# Edits to a minibinder against phosphoglycerate mutase

The starting design was a helical minibinder of 64 residues, for which the calculation found no well-defined position on its target, 2,3-bisphosphoglycerate-dependent phosphoglycerate mutase. None of these binders was made or tested; all structures and binding effects are predictions.

Target sequence: MSIKITYFVHGTTTDNEQHISSGWKDVELSELGVQQSIALKDQTKDQKFDVVFCSDLKRAHDSAKLAWEGIYEIIPDARLRECNYGKLNGASSDIVEPMQEEECIEKSFPEGESYEDVKARVADFLEFLKQDYDGKHIAIIAHKAPQLSLDVLLKGKAWEKALAEDWRKTKTWKPGWEYELK

Starting binder sequence: MESRIERYLEIIKEQQPDLSDDELDQFEQVLEVEFANNGLDDDDSDEAVRKVINRLFAIVYDND

Modelled complex:
Amino acid sequence: MSIKITYFVHGTTTDNEQHISSGWKDVELSELGVQQSIALKDQTKDQKFDVVFCSDLKRAHDSAKLAWEGIYEIIPDARLRECNYGKLNGASSDIVEPMQEEECIEKSFPEGESYEDVKARVADFLEFLKQDYDGKHIAIIAHKAPQLSLDVLLKGKAWEKALAEDWRKTKTWKPGWEYELK
Amino acid sequence: MESRIERYLEIIKEQQPDLSDDELDQFEQVLEVEFANNGLDDDDSDEAVRKVINRLFAIVYDND
Repeated sequence: MSIKITYFVHGTTTDNEQHISSGWKDVELSELGVQQSIALKDQTKDQKFDVVFCSDLKRAHDSAKLAWEGIYEIIPDARLRECNYGKLNGASSDIVEPMQEEECIEKSFPEGESYEDVKARVADFLEFLKQDYDGKHIAIIAHKAPQLSLDVLLKGKAWEKALAEDWRKTKTWKPGWEYELK
Repeated sequence: MESRIERYLEIIKEQQPDLSDDELDQFEQVLEVEFANNGLDDDDSDEAVRKVINRLFAIVYDND
């Protein structure tokens, strides 16, 4: 059997609107981010998910609740968090983004994580899905680093390719991204 | 309503002709929210239009 995954990103935050990389800092959805999350309900009305997982960071959990509370079971999971930028949580994206891609694929941020660290906890989450959700269709709302980890783990991309093909760089946004596990 | 939204979407399509229908729907959603929440005046100057479009692109693609 396989698991079908439809991946979504959280609604826009007040930090996103200021070009700040939140990481593990909790931040509010902006007014636009709230409306984006509410709109997801109608955008996915023809989908039939078995369960929703989300990052336990506030921006992702709030997005999932705004979209699907009362429709699907929503299970927050810390393995789906954005990368922990350590001392740089909440710093300018002009500092965080180049450091992450140029220095922190394998080497962690000071007091934080690397992309490899995020991939490891996402791989652990995927093993959990294989044990309990085989044959199911899962929705996920989470962040940049976990999505890139899925590109590496499930689509066979090297990190350099995943980073180069990130929809944020290529400007190829989709309402959801499809993955197949196992 | 022939809206300023349709005008903005046409300008966006001219600037980025390879956008998918799903991307255009996302930009339309963002425009609807921006107009509803910000109470945008009828300023149709090229500068005002460009600023709105730049913000839309930032909002859609600057997400972590």

Each candidate was made from the best design so far, called the parent, and compared with it. Edited positions always belong to the binder.

1. E34→L + R55→M + I59→V gave weaker predicted binding than the starting design. The edits removed a charge from each of helices 2 and 3 and shortened a hydrophobic side chain on helix 3. Neither design could be placed reliably, so no contact explained the difference, and the parent stayed.

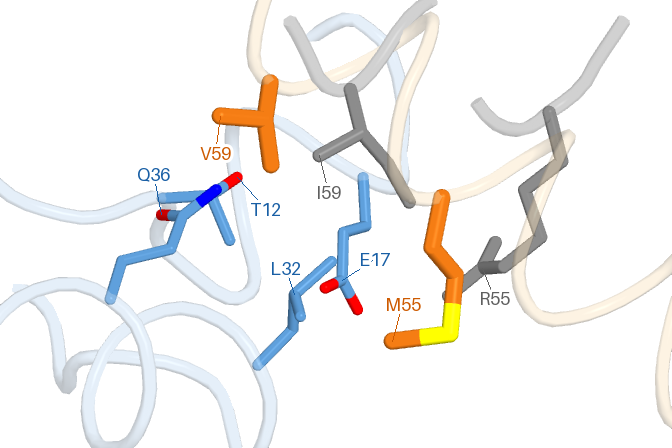
I59→V and R55→M are shown with target T12, E17, L32 and Q36, with old side chains gray, new ones orange and target residues blue. Here and below, any dashes link polar atoms that lie close in one sampled model; the text goes by what most predictions agree on, which may be fewer bonds.

2. S20→L + Q29→M + E34→F left predicted binding essentially unchanged. Hydrophobic side chains replaced polar ones in a loop and along helix 2, yet the binder's position remained uncertain. The edits were not kept.

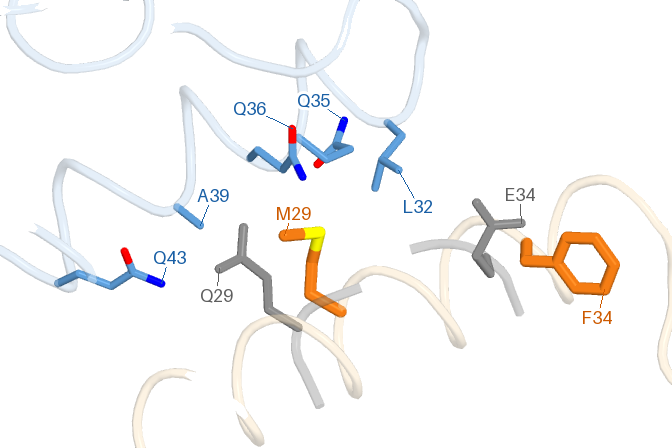
Q29→M and E34→F, with target L32, Q35, Q36, A39 and Q43.

3. D22→G + V30→A + V60→F was strongly favored by the calculation and became the parent. The binder now had a defined position. On helix 3, F60 lay against target W173; on helix 2, A30 rested on target L32, while G22 only grazed target W173. A phenyl ring offers tryptophan a broader surface than valine does, and alanine may have let helix 2 approach closely, but the contributions of the edits could not be separated.

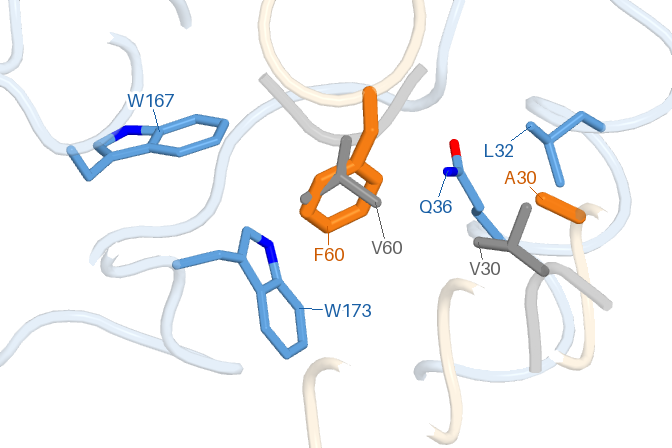
V60→F and V30→A, with target L32, Q36, W167 and W173.

4. With Q29→D + Y61→V, predicted binding was much weaker, and the candidate was dropped. In the parent, Y61 lay against target W167, R168 and K171, while Q29 touched target Q35 and Q36 and hydrogen-bonded to the Q35 backbone. The candidate had no reliable placement. Valine probably could not cover the tyrosine's site, and aspartate lacks glutamine's reach and hydrogen-bond donor; either loss could have mattered.

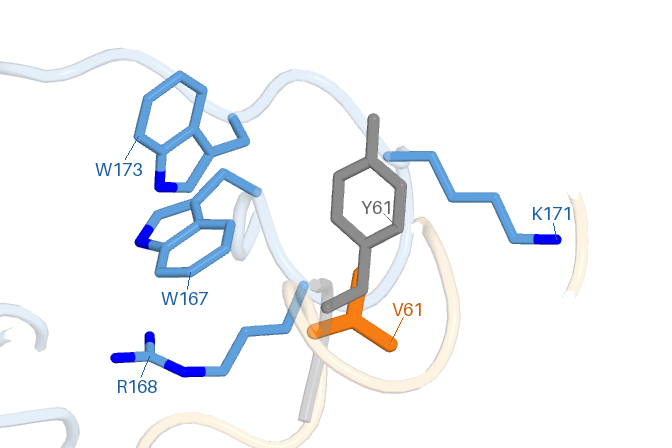
Y61→V, with target W167, R168, K171 and W173.

5. The calculation strongly disfavored A30→L + F60→V + Y61→W, leaving the parent in place. The edits enlarged the side chain facing target L32, removed the ring on target W173 and put a bulkier ring at the position beside target W167, R168 and K171. The binder again lost its defined position, suggesting that hydrophobic character without the appropriate shapes was insufficient.

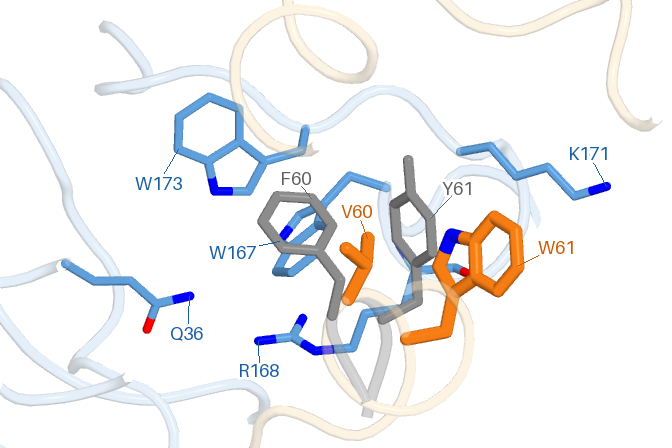
Y61→W and F60→V, with target W167, R168, K171 and W173.

6. E23→F + V33→I + F60→N weakened predicted binding and was not retained. Binder E23 had hydrogen-bonded to the backbone of target W173, and both E23 and F60 had lain against that residue. Now F23 met target K171, and N60 only brushed target T12. Binder I33 kept valine's contacts with target E31 and L32 and added Q35. Binder S20 gained a backbone hydrogen bond with target K171, but the gains apparently did not offset losses at W173 and elsewhere.

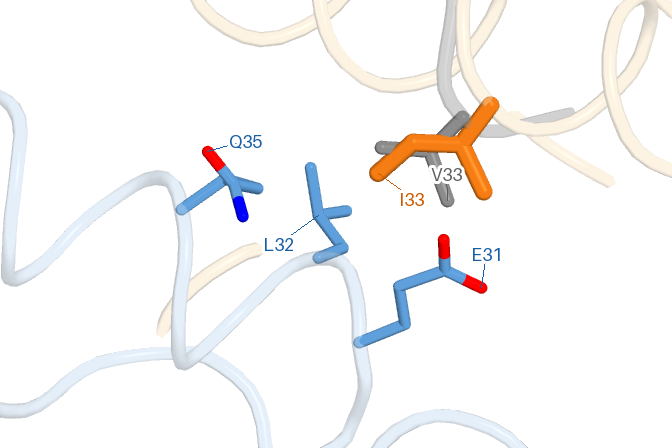
V33→I, with target E31, L32 and Q35.

7. Q29→R + A30→K + N63→T was disfavored by the calculation, so the parent stood. Binder K30 stayed on target L32 and formed a salt bridge with target E17, but R29 held no lasting contact. Binder T63 met target H10 and R168 while giving up asparagine's contacts with target V9 and W167. Binder E23 and Q26 also left target W173, suggesting a shift of helix 2 that cost more than the salt bridge returned.

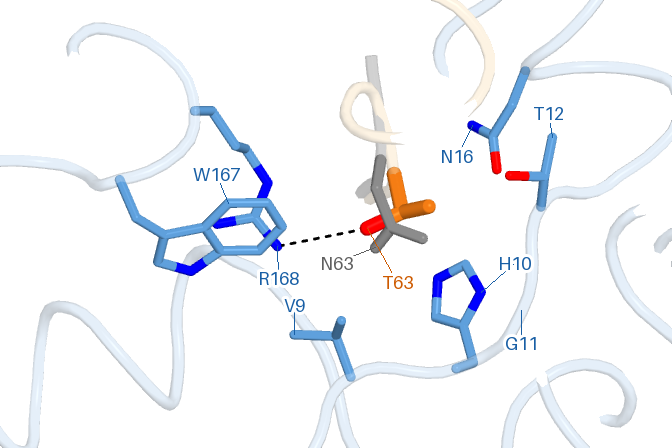
N63→T, with target V9, H10, W167 and R168.

8. Predicted binding was far weaker for N37→E + I59→L + D64→G, which was discarded. In the parent, N37 hydrogen-bonded to target E31, I59 rested on target E17, and the terminal D64 hydrogen-bonded to target N16, S22, R59 and H143. The candidate could not be placed with confidence. Glutamate at 37 may have repelled target E31. Glycine at 64 removed an unfavorable charge near target E82, but also a side chain that had made hydrogen bonds.

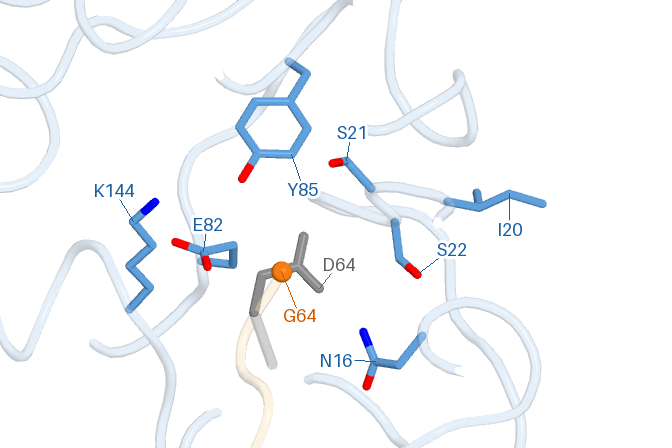
D64→G, with target N16, S22, E82 and K144.

9. Q26→G + A30→L + N37→D gave weaker predicted binding and was set aside. Glycine lost Q26's contact with target W173, and aspartate lost N37's hydrogen bond to target E31, plausibly through charge repulsion. Binder L30 still met target L32, but V33 parted from target E31 and L32. The larger leucine may have held the helix away, although its effect was not isolated.

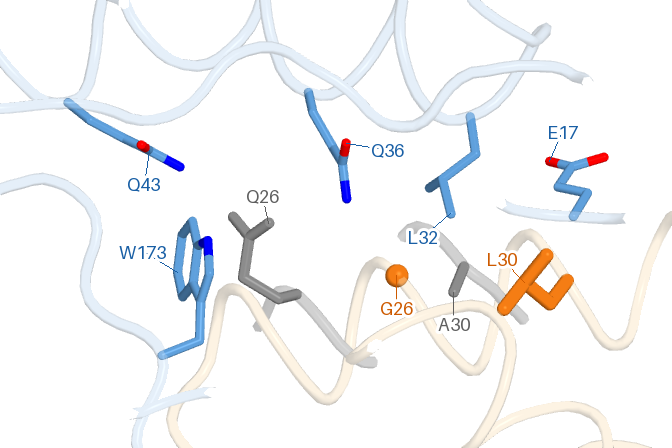
Q26→G and A30→L, with target E17, L32, Q36 and W173.

10. I59→T + D62→G + N63→I strengthened predicted binding, and all three edits were carried forward. Binder T59 touched target T12 and N16 as well as E17. Binder G62 gave up contact with target H19 but kept the backbone hydrogen bond to target N16 and removed a negative charge near target E97. Binder I63 lay on target V9 and T12, losing asparagine's hydrogen bond to target H10 but retaining the backbone bond to target R168. Reduced repulsion and new nonpolar contact may together have outweighed the lost bonds.

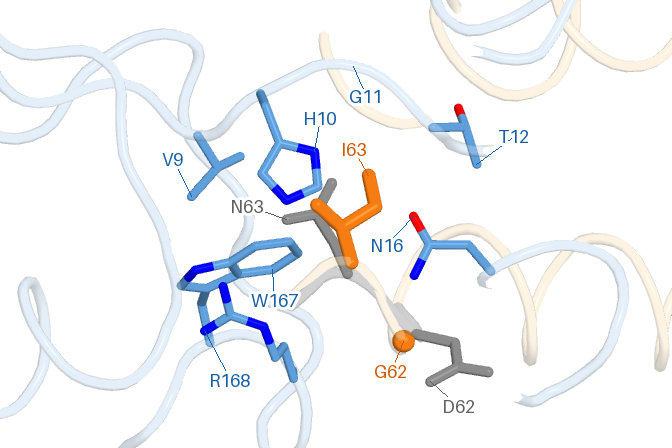
N63→I and D62→G, with target V9, H10, T12, N16 and R168.

11. E23→K + V33→E + Y61→F was heavily disfavored by the calculation, and the parent was kept. No dependable placement remained. The edits reversed the charge beside target T172 and W173, introduced an acid where valine had met target E31 and L32, and removed the tyrosine hydroxyl. Because both charge changes were plausible causes, the result did not establish that the hydroxyl was needed.

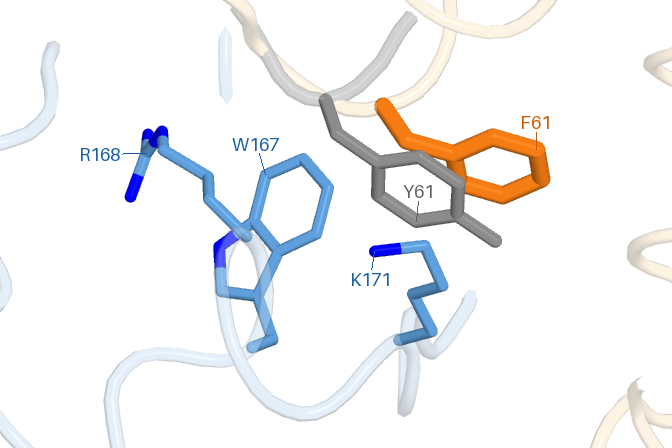
Y61→F, with the candidate laid onto the parent's pose beside target W167, R168 and K171.

12. The calculation rated Q16→E + Q29→E + N37→I about level with the parent, which remained. Binder E16 still touched target K171. Binder E29 stayed against target L32 and Q35, and I37 against target E31, but both positions lost their hydrogen bonds. Those bonds may have been worth little, or an acid near the target lysine may have compensated.

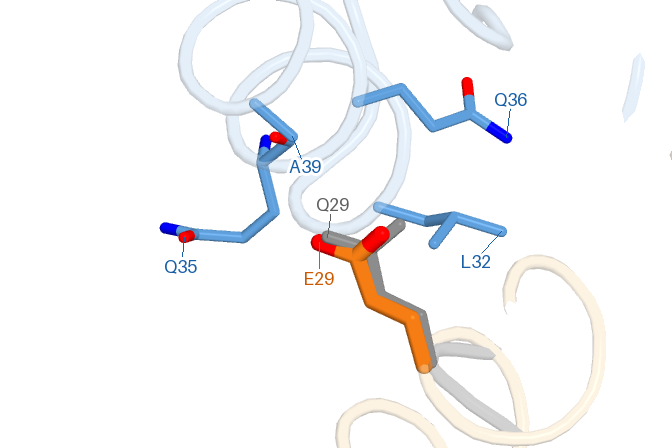
Q29→E, with target L32, Q35, Q36 and A39.

13. For Q16→E + Q29→I, predicted binding was stronger, and this candidate became the parent. Binder E16 kept the contact with target K171, while I29 lost glutamine's hydrogen bond and only skimmed target L32, Q35 and A39. These contacts did not explain the gain. Candidate 12 also carried E16, pointing to I29, the retained N37 or both as the difference between them.

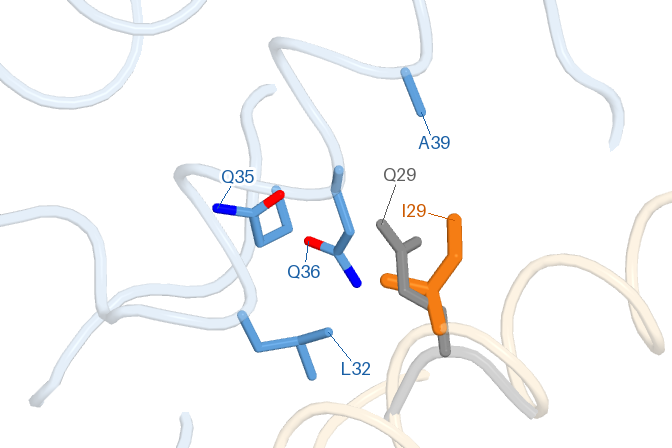
Q29→I, with target L32, Q35, Q36 and A39.

14. I12→V + D25→E + D43→G was disfavored by the calculation and not adopted. None of these positions had held a persistent target contact, and E25 now only grazed target Q43. Target K171 gained a salt bridge with binder E16 but lost contact with binder F57. The cause was unclear, though an effect on the binder's own fold was possible.

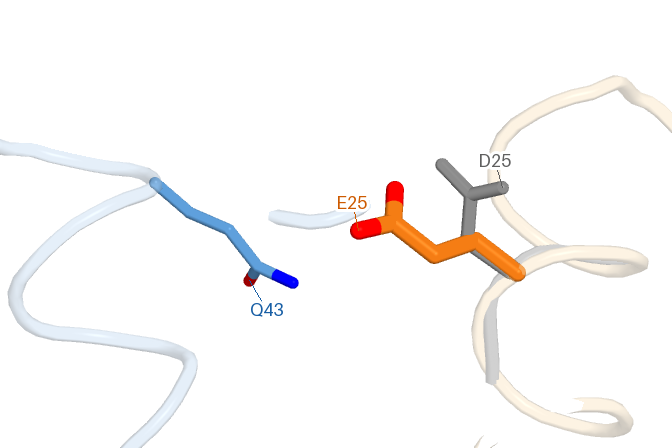
D25→E, with target Q43.

15. Weaker predicted binding followed E23→I + I29→M, so the parent continued. Binder M29 made fuller contact than isoleucine had, meeting target L32, Q35 and Q36. Binder I23 still lay against target T172 and W173 but could not reproduce glutamate's hydrogen bonds to their backbone. That loss was a plausible cause, although binder F57 also left target K171 and binder D64 changed partners.

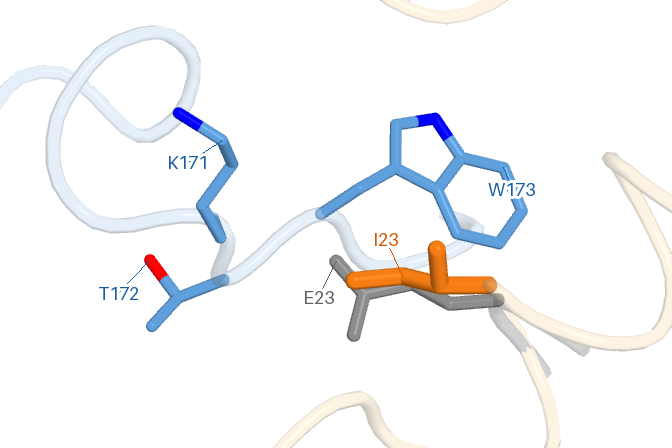
E23→I, with target K171, T172 and W173.

16. S20→V + N37→S + G62→S made predicted binding much weaker and was rejected. The shorter S37 lost the hydrogen bond to target E31. Position 20 still only brushed target W173, and S62 preserved the backbone hydrogen bond to target N16. Glycine may have allowed a backbone shape less accessible to serine, but the contacts did not account for so large a decline.

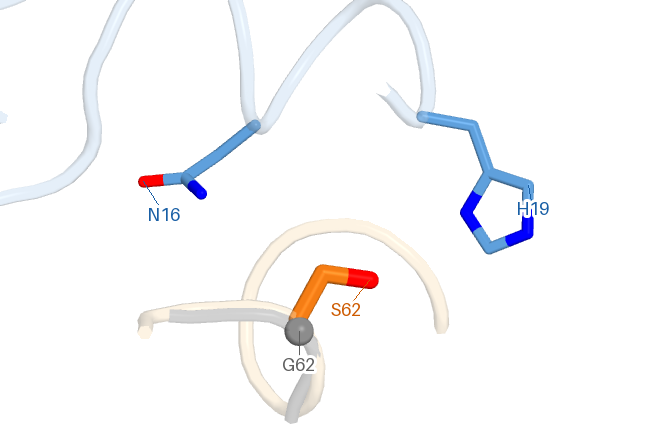
G62→S, with target N16 and H19.

17. E28→I + R55→K made no appreciable difference to predicted binding, and the parent was retained. Neither position engaged the target consistently before or after, in keeping with the neutral outcome. Binder F57 lost its contact with target K171 here too, suggesting that this loss alone was tolerable.

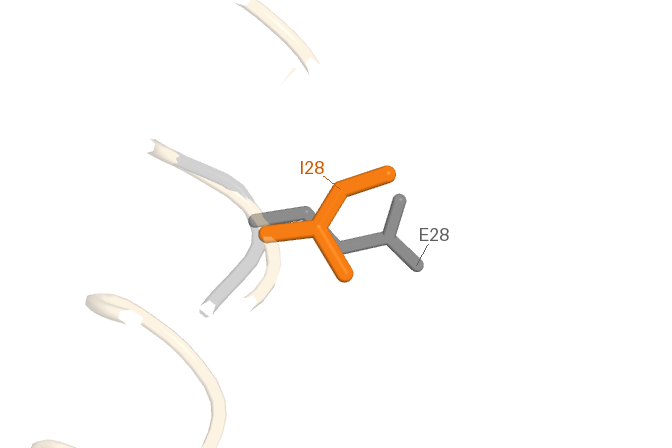
E28→I, with no target residue near enough to be drawn.

18. The calculation strongly disfavored E16→V + I63→Y, and neither edit was kept. Binder V16 lost contact with target K171. Where I63 had fitted against target V9, H10 and T12 and bonded through its backbone to R168, tyrosine only grazed target N16, H19, E97 and R168. Binder T59 also left target E17, and G62 lost its bond to target N16. The ring was probably too large for the site and displaced the binder's tail, though V16 may have contributed.

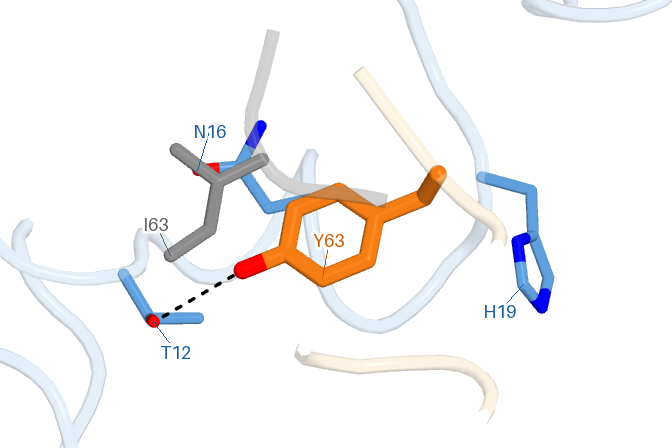
I63→Y, with the parent laid onto the candidate's pose beside target T12, N16 and H19.

The best design was candidate 13, whose predicted binding was far stronger than that of the start and whose interface was confidently modelled. It carried Q16→E + D22→G + Q29→I + V30→A + I59→T + V60→F + D62→G + N63→I.

Final binder sequence: MESRIERYLEIIKEQEPDLSDGELDQFEIALEVEFANNGLDDDDSDEAVRKVINRLFATFYGID

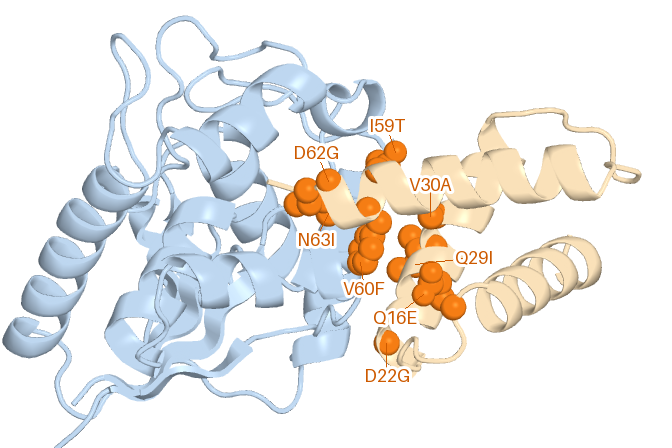
The whole final complex, with the target pale blue, the binder pale orange and side chains that differ from the start as orange spheres.

Since edits always came in groups, the preferences at single positions are inferences. On helix 3 and the tail, the predictions favored aromatic binder residues: F60 against target W173, and Y61 against target W167, R168 and K171. Around them, they favored a small polar T59 beside target N16 and E17, glycine at 62, a branched aliphatic I63 on target V9, H10 and T12, and a hydrogen-bonding D64 at target N16 and K144.

On helix 2, the predictions favored polar E23 and Q26 at target W173, compact nonpolar A30 and V33 on target L32, and a neutral N37 hydrogen-bonded to target E31. Isoleucine suited position 29 despite its light contact, and the loop residue E16 suited target K171. The calculation disfavored candidates that placed acids at binder positions 33 or 37, enlarged 30, put a bulky ring at 63, replaced Y61 or gave up contacts with target W173, even when they gained contacts elsewhere.